# A helical minibinder on Anisakis SXP/RAL-2 protein 2

The surface covered by the binder was largely helical, mixing hydrophobic patches with charged and polar side chains, and included a proline-rich loop. It belonged to SXP/RAL-2 family protein 2 isoform 1 of Anisakis simplex. The 92-residue minibinder met it mainly through its third and fourth helices.

Target sequence: MKVLFFVAAVVAVSLAQDQGPPPLPKFLDGADQATKDAFAALAQTFKDDTDKQVEDAVQQFVNDHPAIKDAYEAEKKEVLAAQQAAEEEHKKLVAALPPDAQKADAELTAIADDASLTLAAKHDKIVQTFESLPPAVKEELNKLNQQGQS

Starting binder sequence: SPEEKKRKLRLLRELQELLKNVKGVKESQEKIQNVIKKIFPDSPAIQYMLNFALLIVIKIAAKADDDEEIREKAEALARKLLFMTYLYILID

Predicted starting complex, target first:
């Protein structure tokens, strides 16, 4: 009940103001505005979900909106290939760091990959873990973000 | 706050436009890092995770040149990462 009322109020305000929607996944580009709005509303629940729960919710949404099914399946293939390439590049960049920084990155990555954690729990644990690192280790990790500038 | 989330969502749209127009890795990385810092000024952990993920997307996009398949893959990955950034804004 409150979700439907909140969605109706948000739509009315958006029509009165010139502001863009949140960035949505590419598979929604061909969808009508009602489908995009429904996905955005669904996404507000994702913070309390694990990765699998999000994946299942998105798959159910696509099943309920057959017009986006082909785009969704194409995006899964494209993202999988790009993500594999990104993981290989990540490993190469981390390998150039001191062992302490490599261990810290592995710890942060393990939290991001922990299937038992909700997105909110991952966020909190990543913040806690990063903030507990020695300053010298934080500085070494920040060098990864600067390598594209050399 | 609702006003802070609105500001962060506008910055996220700026980030999306920067990712569409990657011409050079160094220039794009600097602009993107500045936007991420404005979205998450008090969270160097999230800045680290997002900056690293987006650096790799920029490198893929910069190498796409005239290859439409590579460009589409880079865009799909960029859009997934922007969506994850949106979810982190909602958490905050």
């Amino acid at each position: 009940m409150k979700v439907l009322f909140f969605v109706a109020a948000v739509v009315a305000v958006s029509l009165a103001q010139d502001q863009g929607p949140p960035p949505l996944p590419k598979f929604l580009d061909g969808a009508d505005q009602a489908t995009k709005d429904a996905f955005a509303a669904l996404a507000q629940t994702f913070k309390d979900d694990t990765d699998k729960q999000v994946e299942d919710a998105v798959q159910q949404f696509v099943n309920d909106h057959p017009a986006i099914k082909d785009a969704y399946e194409a995006e899964k293939k494209e993202v999988l290939a790009a993500q594999q390439a990104a993981e290989e590049e990540h490993k190469k960049l981390v390998a150039a760091l001191p062992p302490d920084a490599q261990k810290a990155d592995a710890e942060l990555t393990a939290i991001a990959d922990d299937a038992s954690l909700t997105l909110a729990a991952k966020h909190d644990k990543i913040v806690q873990t990063f903030e507990s690192l020695p300053p010298a280790v934080k500085e070494e990790l920040n060098k990864l973000n600067q390598q594209g500038q050399s | 706050s609702p006003e802070e989330k609105k500001r962060k969502l506008r910055l996220l749209r700026e980030l999306q436009e920067l990712l569409k127009n990657v011409k050079g890795v160094k220039e794009s990385q600097e602009k993107i890092q500045n936007v991420i810092k404005k979205i998450f000024p008090d969270s160097p952990a999230i800045q680290y995770m997002l900056n690293f993920a987006l650096l790799i997307v920029i490198k893929i996009a910069a190498k796409a040149d005239d290859d439409e398949e590579i460009r589409e893959k880079a865009e799909a990955l960029a859009r997934k990462l922007l969506f994850m950034t949106y979810l982190y804004i909602l958490i905050d």

All structures and effects came from comparing computer predictions, and none was measured. Each design made one substitution in the reference, meaning the best binder up to that point, initially the starting sequence.

## The hydrophobic patch and the proline-rich loop

M49F replaced a methionine on binder helix 3 that rested against target I126. Predicted binding was about the same, and the reference stayed. The phenylalanine kept I126 and reached target F6 and L108, but the pose shifted and binder Y48 lost its hydrogen bond to target D105, so gains and losses may have cancelled.

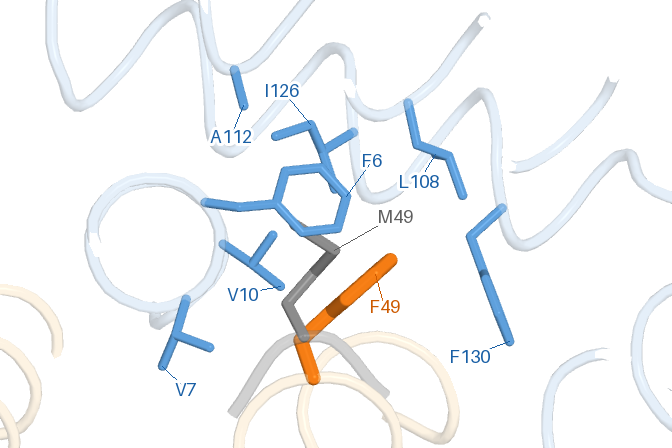
M49F, with the old side chain in gray, the new one in orange and target residues including F6, L108 and I126 in blue. The close-ups each come from a single predicted structure, whose polar contacts are dashed; the discussion ignores those that don't recur across predictions.

On binder helix 1, Q16M changed a glutamine that only grazed target P23. The predicted effect was neutral, and the substitution was left behind. Methionine packed against the proline, a reasonable nonpolar pairing that apparently added little.

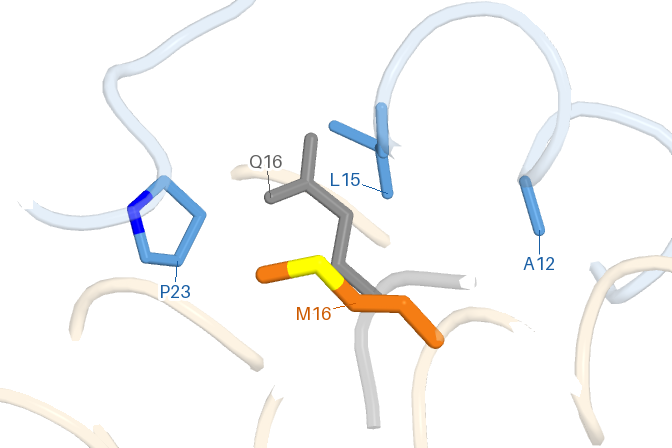
Q16M beside target A12, L15 and P23.

F83M removed an aromatic ring on binder helix 4 that touched target P25, F39, A43 and F46. It was predicted to improve binding, and this design became the reference. Methionine kept P25 and otherwise lay against target A8, V10 and L24. A slimmer aliphatic side chain may have been easier to accommodate beside the loop than a rigid ring.

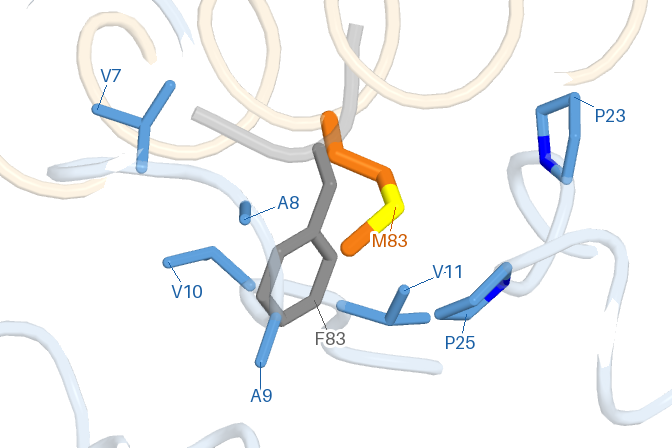
F83M among target A8, V10, P23 and P25.

M83I then exchanged that methionine, with its contacts to target A8, V10, L24 and P25, for a branched side chain. By the model, binding was about equally likely, so methionine remained. Isoleucine touched only target P23, suggesting that aliphatic character and moderate size mattered more than methionine's particular partners.

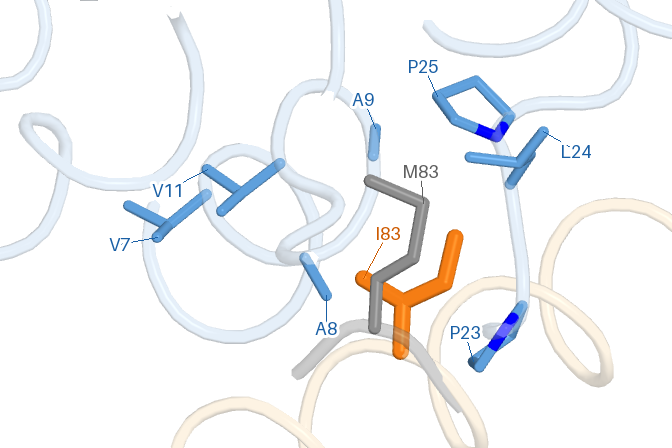
M83I with target A8, P23, L24 and P25.

Near the end of binder helix 4, L90W enlarged a leucine that had no consistent target partner. The predicted effect was strongly negative. Tryptophan merely brushed target A16, while neighboring binder I91 lost its contact with target K47. The bulky ring may have disturbed the seating of the helix end.

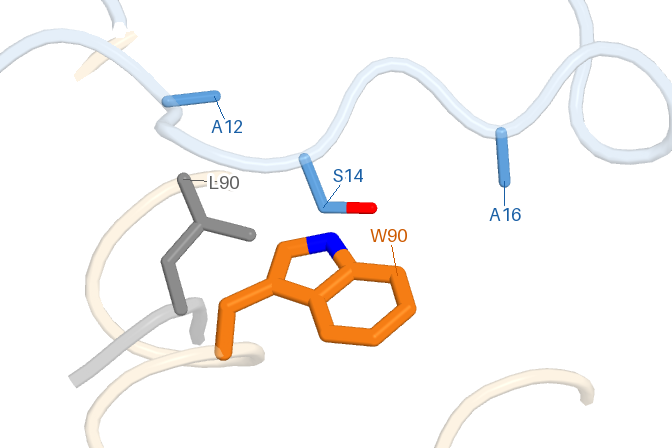
L90W near target A12, S14 and A16.

L9F altered another leucine without a lasting target contact, this one on binder helix 1. The model rated the design more likely to bind, and it became the reference, now carrying L9F/F83M. Phenylalanine lay against target Q19, and binder F52 and I56 gained contacts with target V94 and H90, respectively. The benefit could have come from the ring's longer reach or from those distant adjustments.

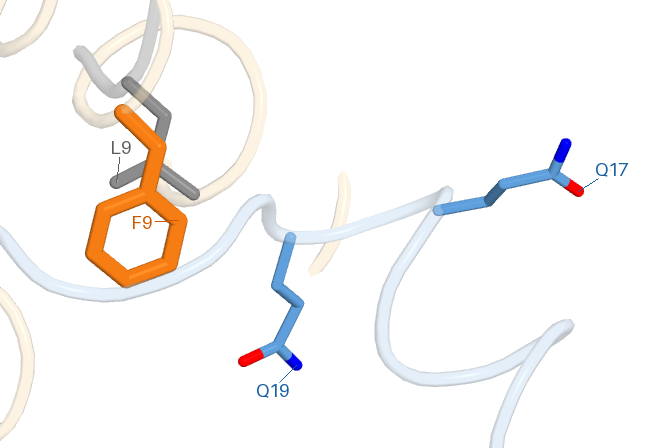
L9F beside target Q17 and Q19.

## Where binder helices 3 and 4 met the target

A45W put tryptophan in place of an alanine on binder helix 3 that nestled against target I126, V127 and F130. It was predicted to impair binding severely. The ring touched target L108 and I126 in a shifted pose, and binder Y48 lost its hydrogen bond to target D105. A space that suited a methyl group probably could not hold an indole ring.

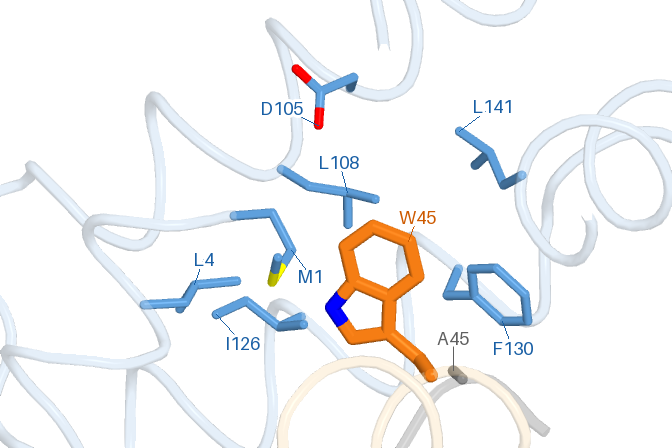
A45W, with the old binder laid onto the new pose, near target L108, I126 and F130.

R79K changed an arginine on binder helix 4 that formed a salt bridge with target D29, hydrogen-bonded to the backbone of L24 and touched P25 and K26. Predicted binding hardly moved, and arginine stayed. Lysine only skimmed target K26, so the arginine's interactions, convincing as they looked, seemed to contribute little.

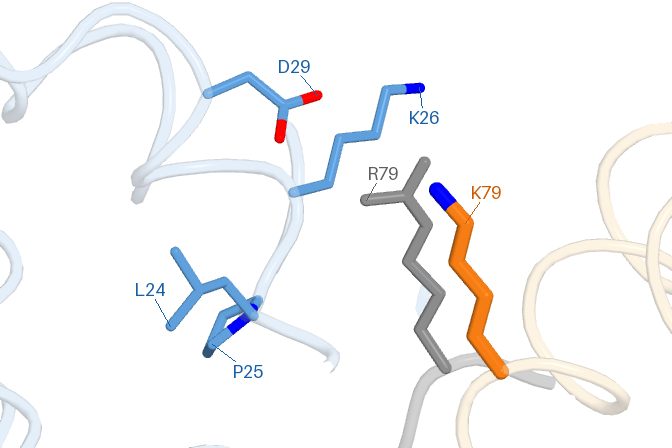
R79K with target L24, P25, K26 and D29.

At the tip of binder helix 4, I91R introduced a positive charge where isoleucine had packed against target K47, L119, A120 and H123. This design was far less likely to bind, by the model. Arginine left those partners for target V13, and binder I46 lost contact with target H123. A long, charged side chain was probably a poor replacement for a compact hydrophobic anchor.

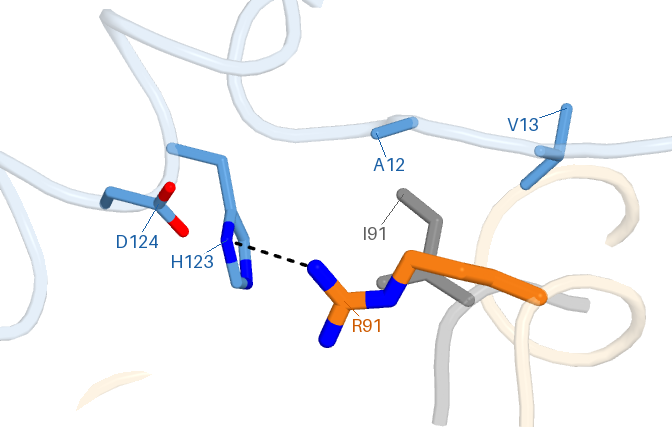
I91R, with the old binder laid onto the new pose, near target V13, H123 and D124.

A45S added a hydroxyl to the binder alanine facing target I126, V127 and F130. The predicted effect was negative, though less so than for tryptophan. Serine retained I126 and F130 but lost V127. Burying a hydroxyl among nonpolar groups is costly, so this position appeared to need both small size and nonpolar character.

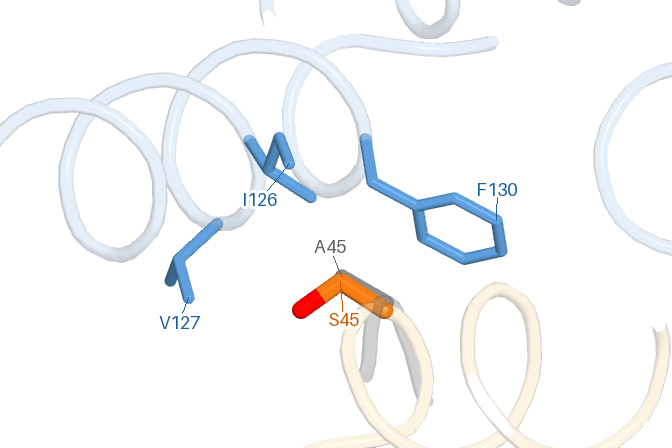
A45S against target I126, V127 and F130.

I91E placed a negative charge at the binder position that contacted target K47, L119, A120 and H123. Predicted binding fell sharply. The pose shifted, glutamate touched only target A12, and binder I46 lost target H123 and V127. Since both charges fared badly, lost hydrophobic packing was a likelier cause than the sign of the charge.

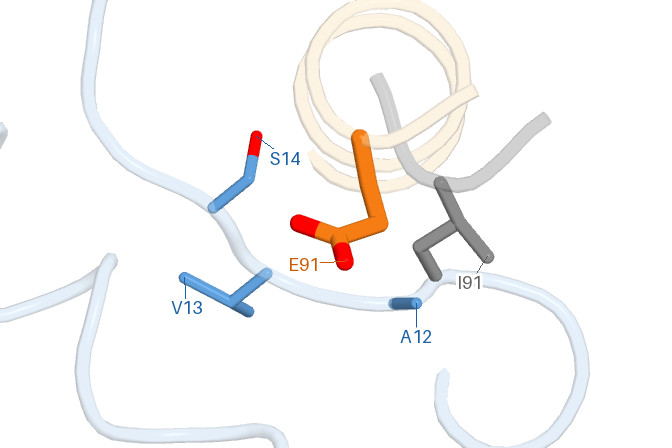
I91E, with the old binder laid onto the new pose, near target A12, V13 and S14.

## Along the loop and the binder's last helix

L90Q made binder position 90 polar, where the reference's leucine now lightly touched target Q44 and K47. It was predicted to impair binding. Glutamine made only glancing contact with target L15, and binder F52 and I56 lost target V94 and H90. Local contacts explained little, but together with tryptophan the result suggested a preference for a medium-sized hydrophobic residue.

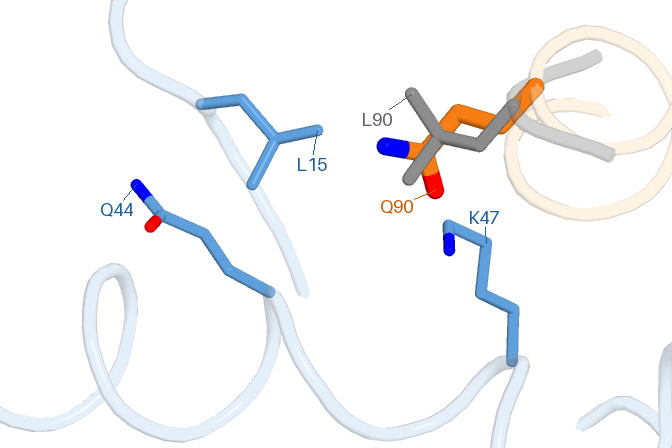
L90Q near target L15, Q44 and K47.

On binder helix 1, L12D swapped a leucine lying against target P23 for aspartate. The model judged binding less likely. Aspartate found no stable partner, and binder Y48 lost its contacts with target D105 and L108. A short, charged side chain presumably could not cover the proline ring as leucine had.

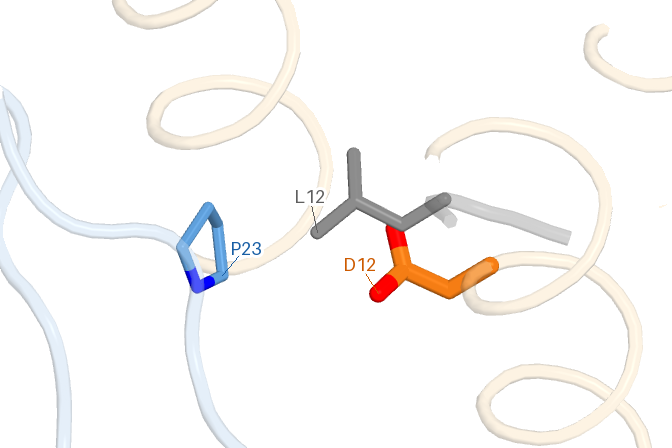
L12D beside target P23.

Y88F removed the hydroxyl from a tyrosine on binder helix 4 that leaned on target H123. The predicted effect was negligible, and tyrosine was retained. Phenylalanine kept H123 and added target L119, which suggested that the hydroxyl was dispensable.

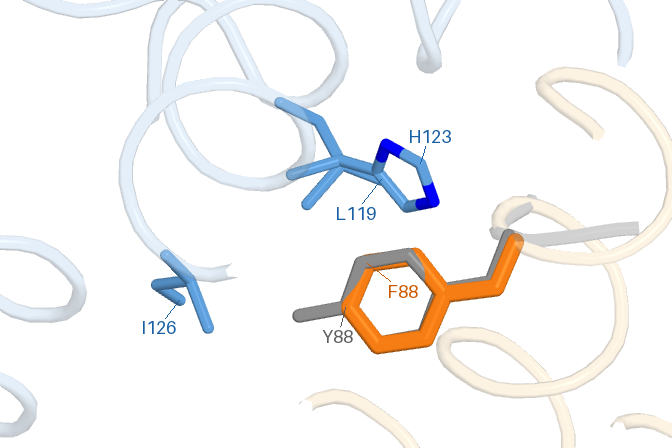
Y88F with target L119, H123 and I126.

Earlier in the same helix, E72Y replaced a glutamate that formed a salt bridge with target K26 but also sat near the like-charged target E78. Binding was predicted to be essentially unchanged, and the reference stood. Tyrosine packed against target K26, E75 and E78 and hydrogen-bonded to the backbone of target E75. New packing and relief of repulsion may have balanced the lost salt bridge.

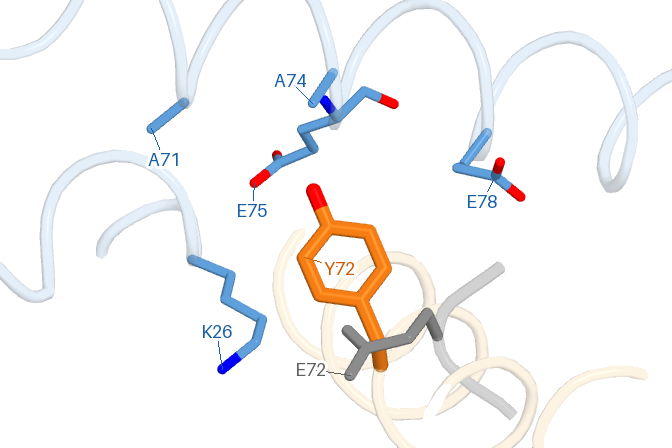
E72Y among target K26, E75 and E78.

## Binder helix 3 and the loop leading into it

Y48I substituted a binder tyrosine that hydrogen-bonded to target D105 and packed against L108, F130, L141 and N145. The effect on predicted binding was negative. Isoleucine kept target F130, L141 and N145 and added N142, but reached neither D105 nor L108. M49F had cost Y48 those same contacts without a net penalty, so the ring's overall fit may have mattered as well as its hydrogen bond.

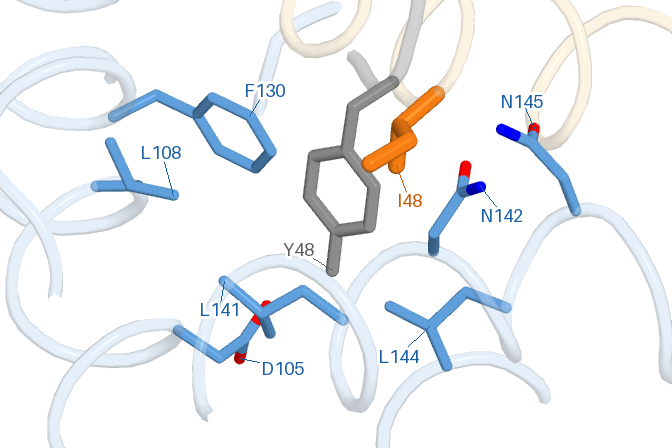
Y48I with target D105, L108, F130, L141 and N145.

One turn along the helix, F52R put arginine where binder phenylalanine had contacted target H90, L93, V94 and L144. It was predicted to improve binding greatly, and the design became the reference. Arginine still packed against target H90, hydrogen-bonded to H90 and T109, and formed a salt bridge with D105. Although the old neighbors were mostly hydrophobic, polar partners lay within reach, and the long, positively charged side chain probably satisfied them as phenylalanine could not.

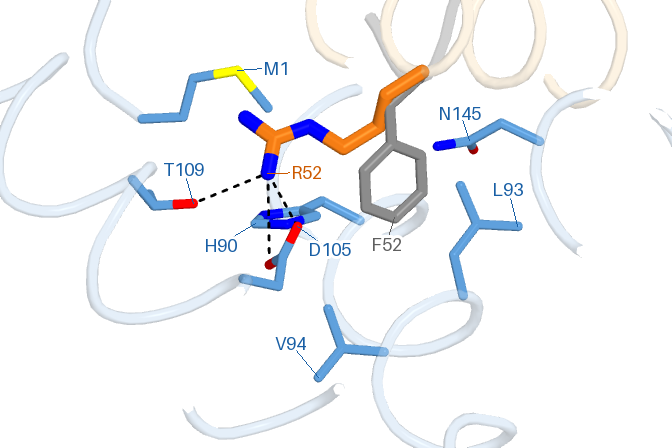
F52R among target H90, L93, V94, D105 and T109.

In the binder loop before helix 3, S43A took the hydroxyl from a serine that scarcely reached target V127. By the model, the design was less likely to bind, so serine stayed. Alanine had no persistent target contact, and binder I56 and I60 lost some packing. Direct contacts did not explain the result. Serine often caps the start of a helix, and losing such a cap was one possible cause.

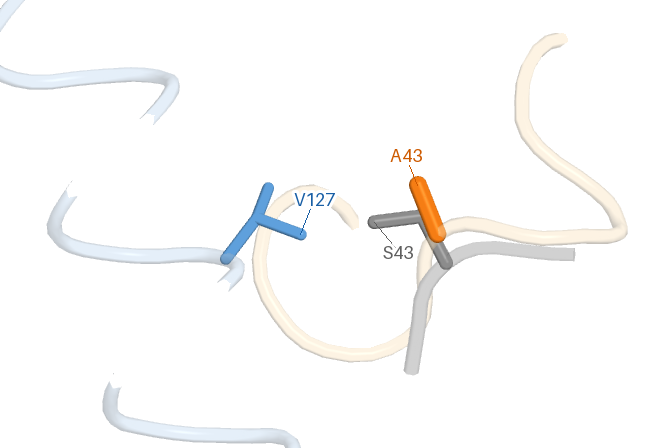
S43A near target V127.

## The interface as a whole

The best design was L9F/F52R/F83M. It had a confidently predicted interface and, by the model, was far more likely to bind than the starting sequence.

Final binder sequence: SPEEKKRKFRLLRELQELLKNVKGVKESQEKIQNVIKKIFPDSPAIQYMLNRALLIVIKIAAKADDDEEIREKAEALARKLLMMTYLYILID

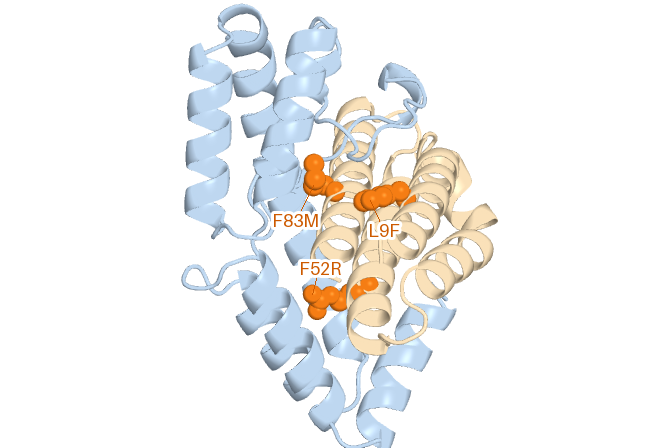
The final complex, with the target in pale blue, the binder in pale orange and the side chains of L9F/F52R/F83M as orange spheres.

The predictions favored an interface carried by binder helices 3 and 4. On helix 3, they preferred a small, nonpolar alanine at 45 against target I126, V127 and F130, a tyrosine at 48 reaching toward target D105, and an arginine at 52 to engage target H90, D105 and T109. On helix 4, they preferred methionine or isoleucine at 83, leucine at 90, and a hydrophobic isoleucine at 91 against target K47, L119, A120 and H123.

Elsewhere in the binder, the model favored serine at 43, leucine at 12 and phenylalanine at 9, although none was a firm contact in the final complex. The alternatives tried at 16, 49, 72, 79 and 88 made little predicted difference. The changes to avoid were, above all, tryptophan at 45 or 90 and either charge at 91, followed by polar replacements at 45 or 90, aspartate at 12, isoleucine at 48 and alanine at 43.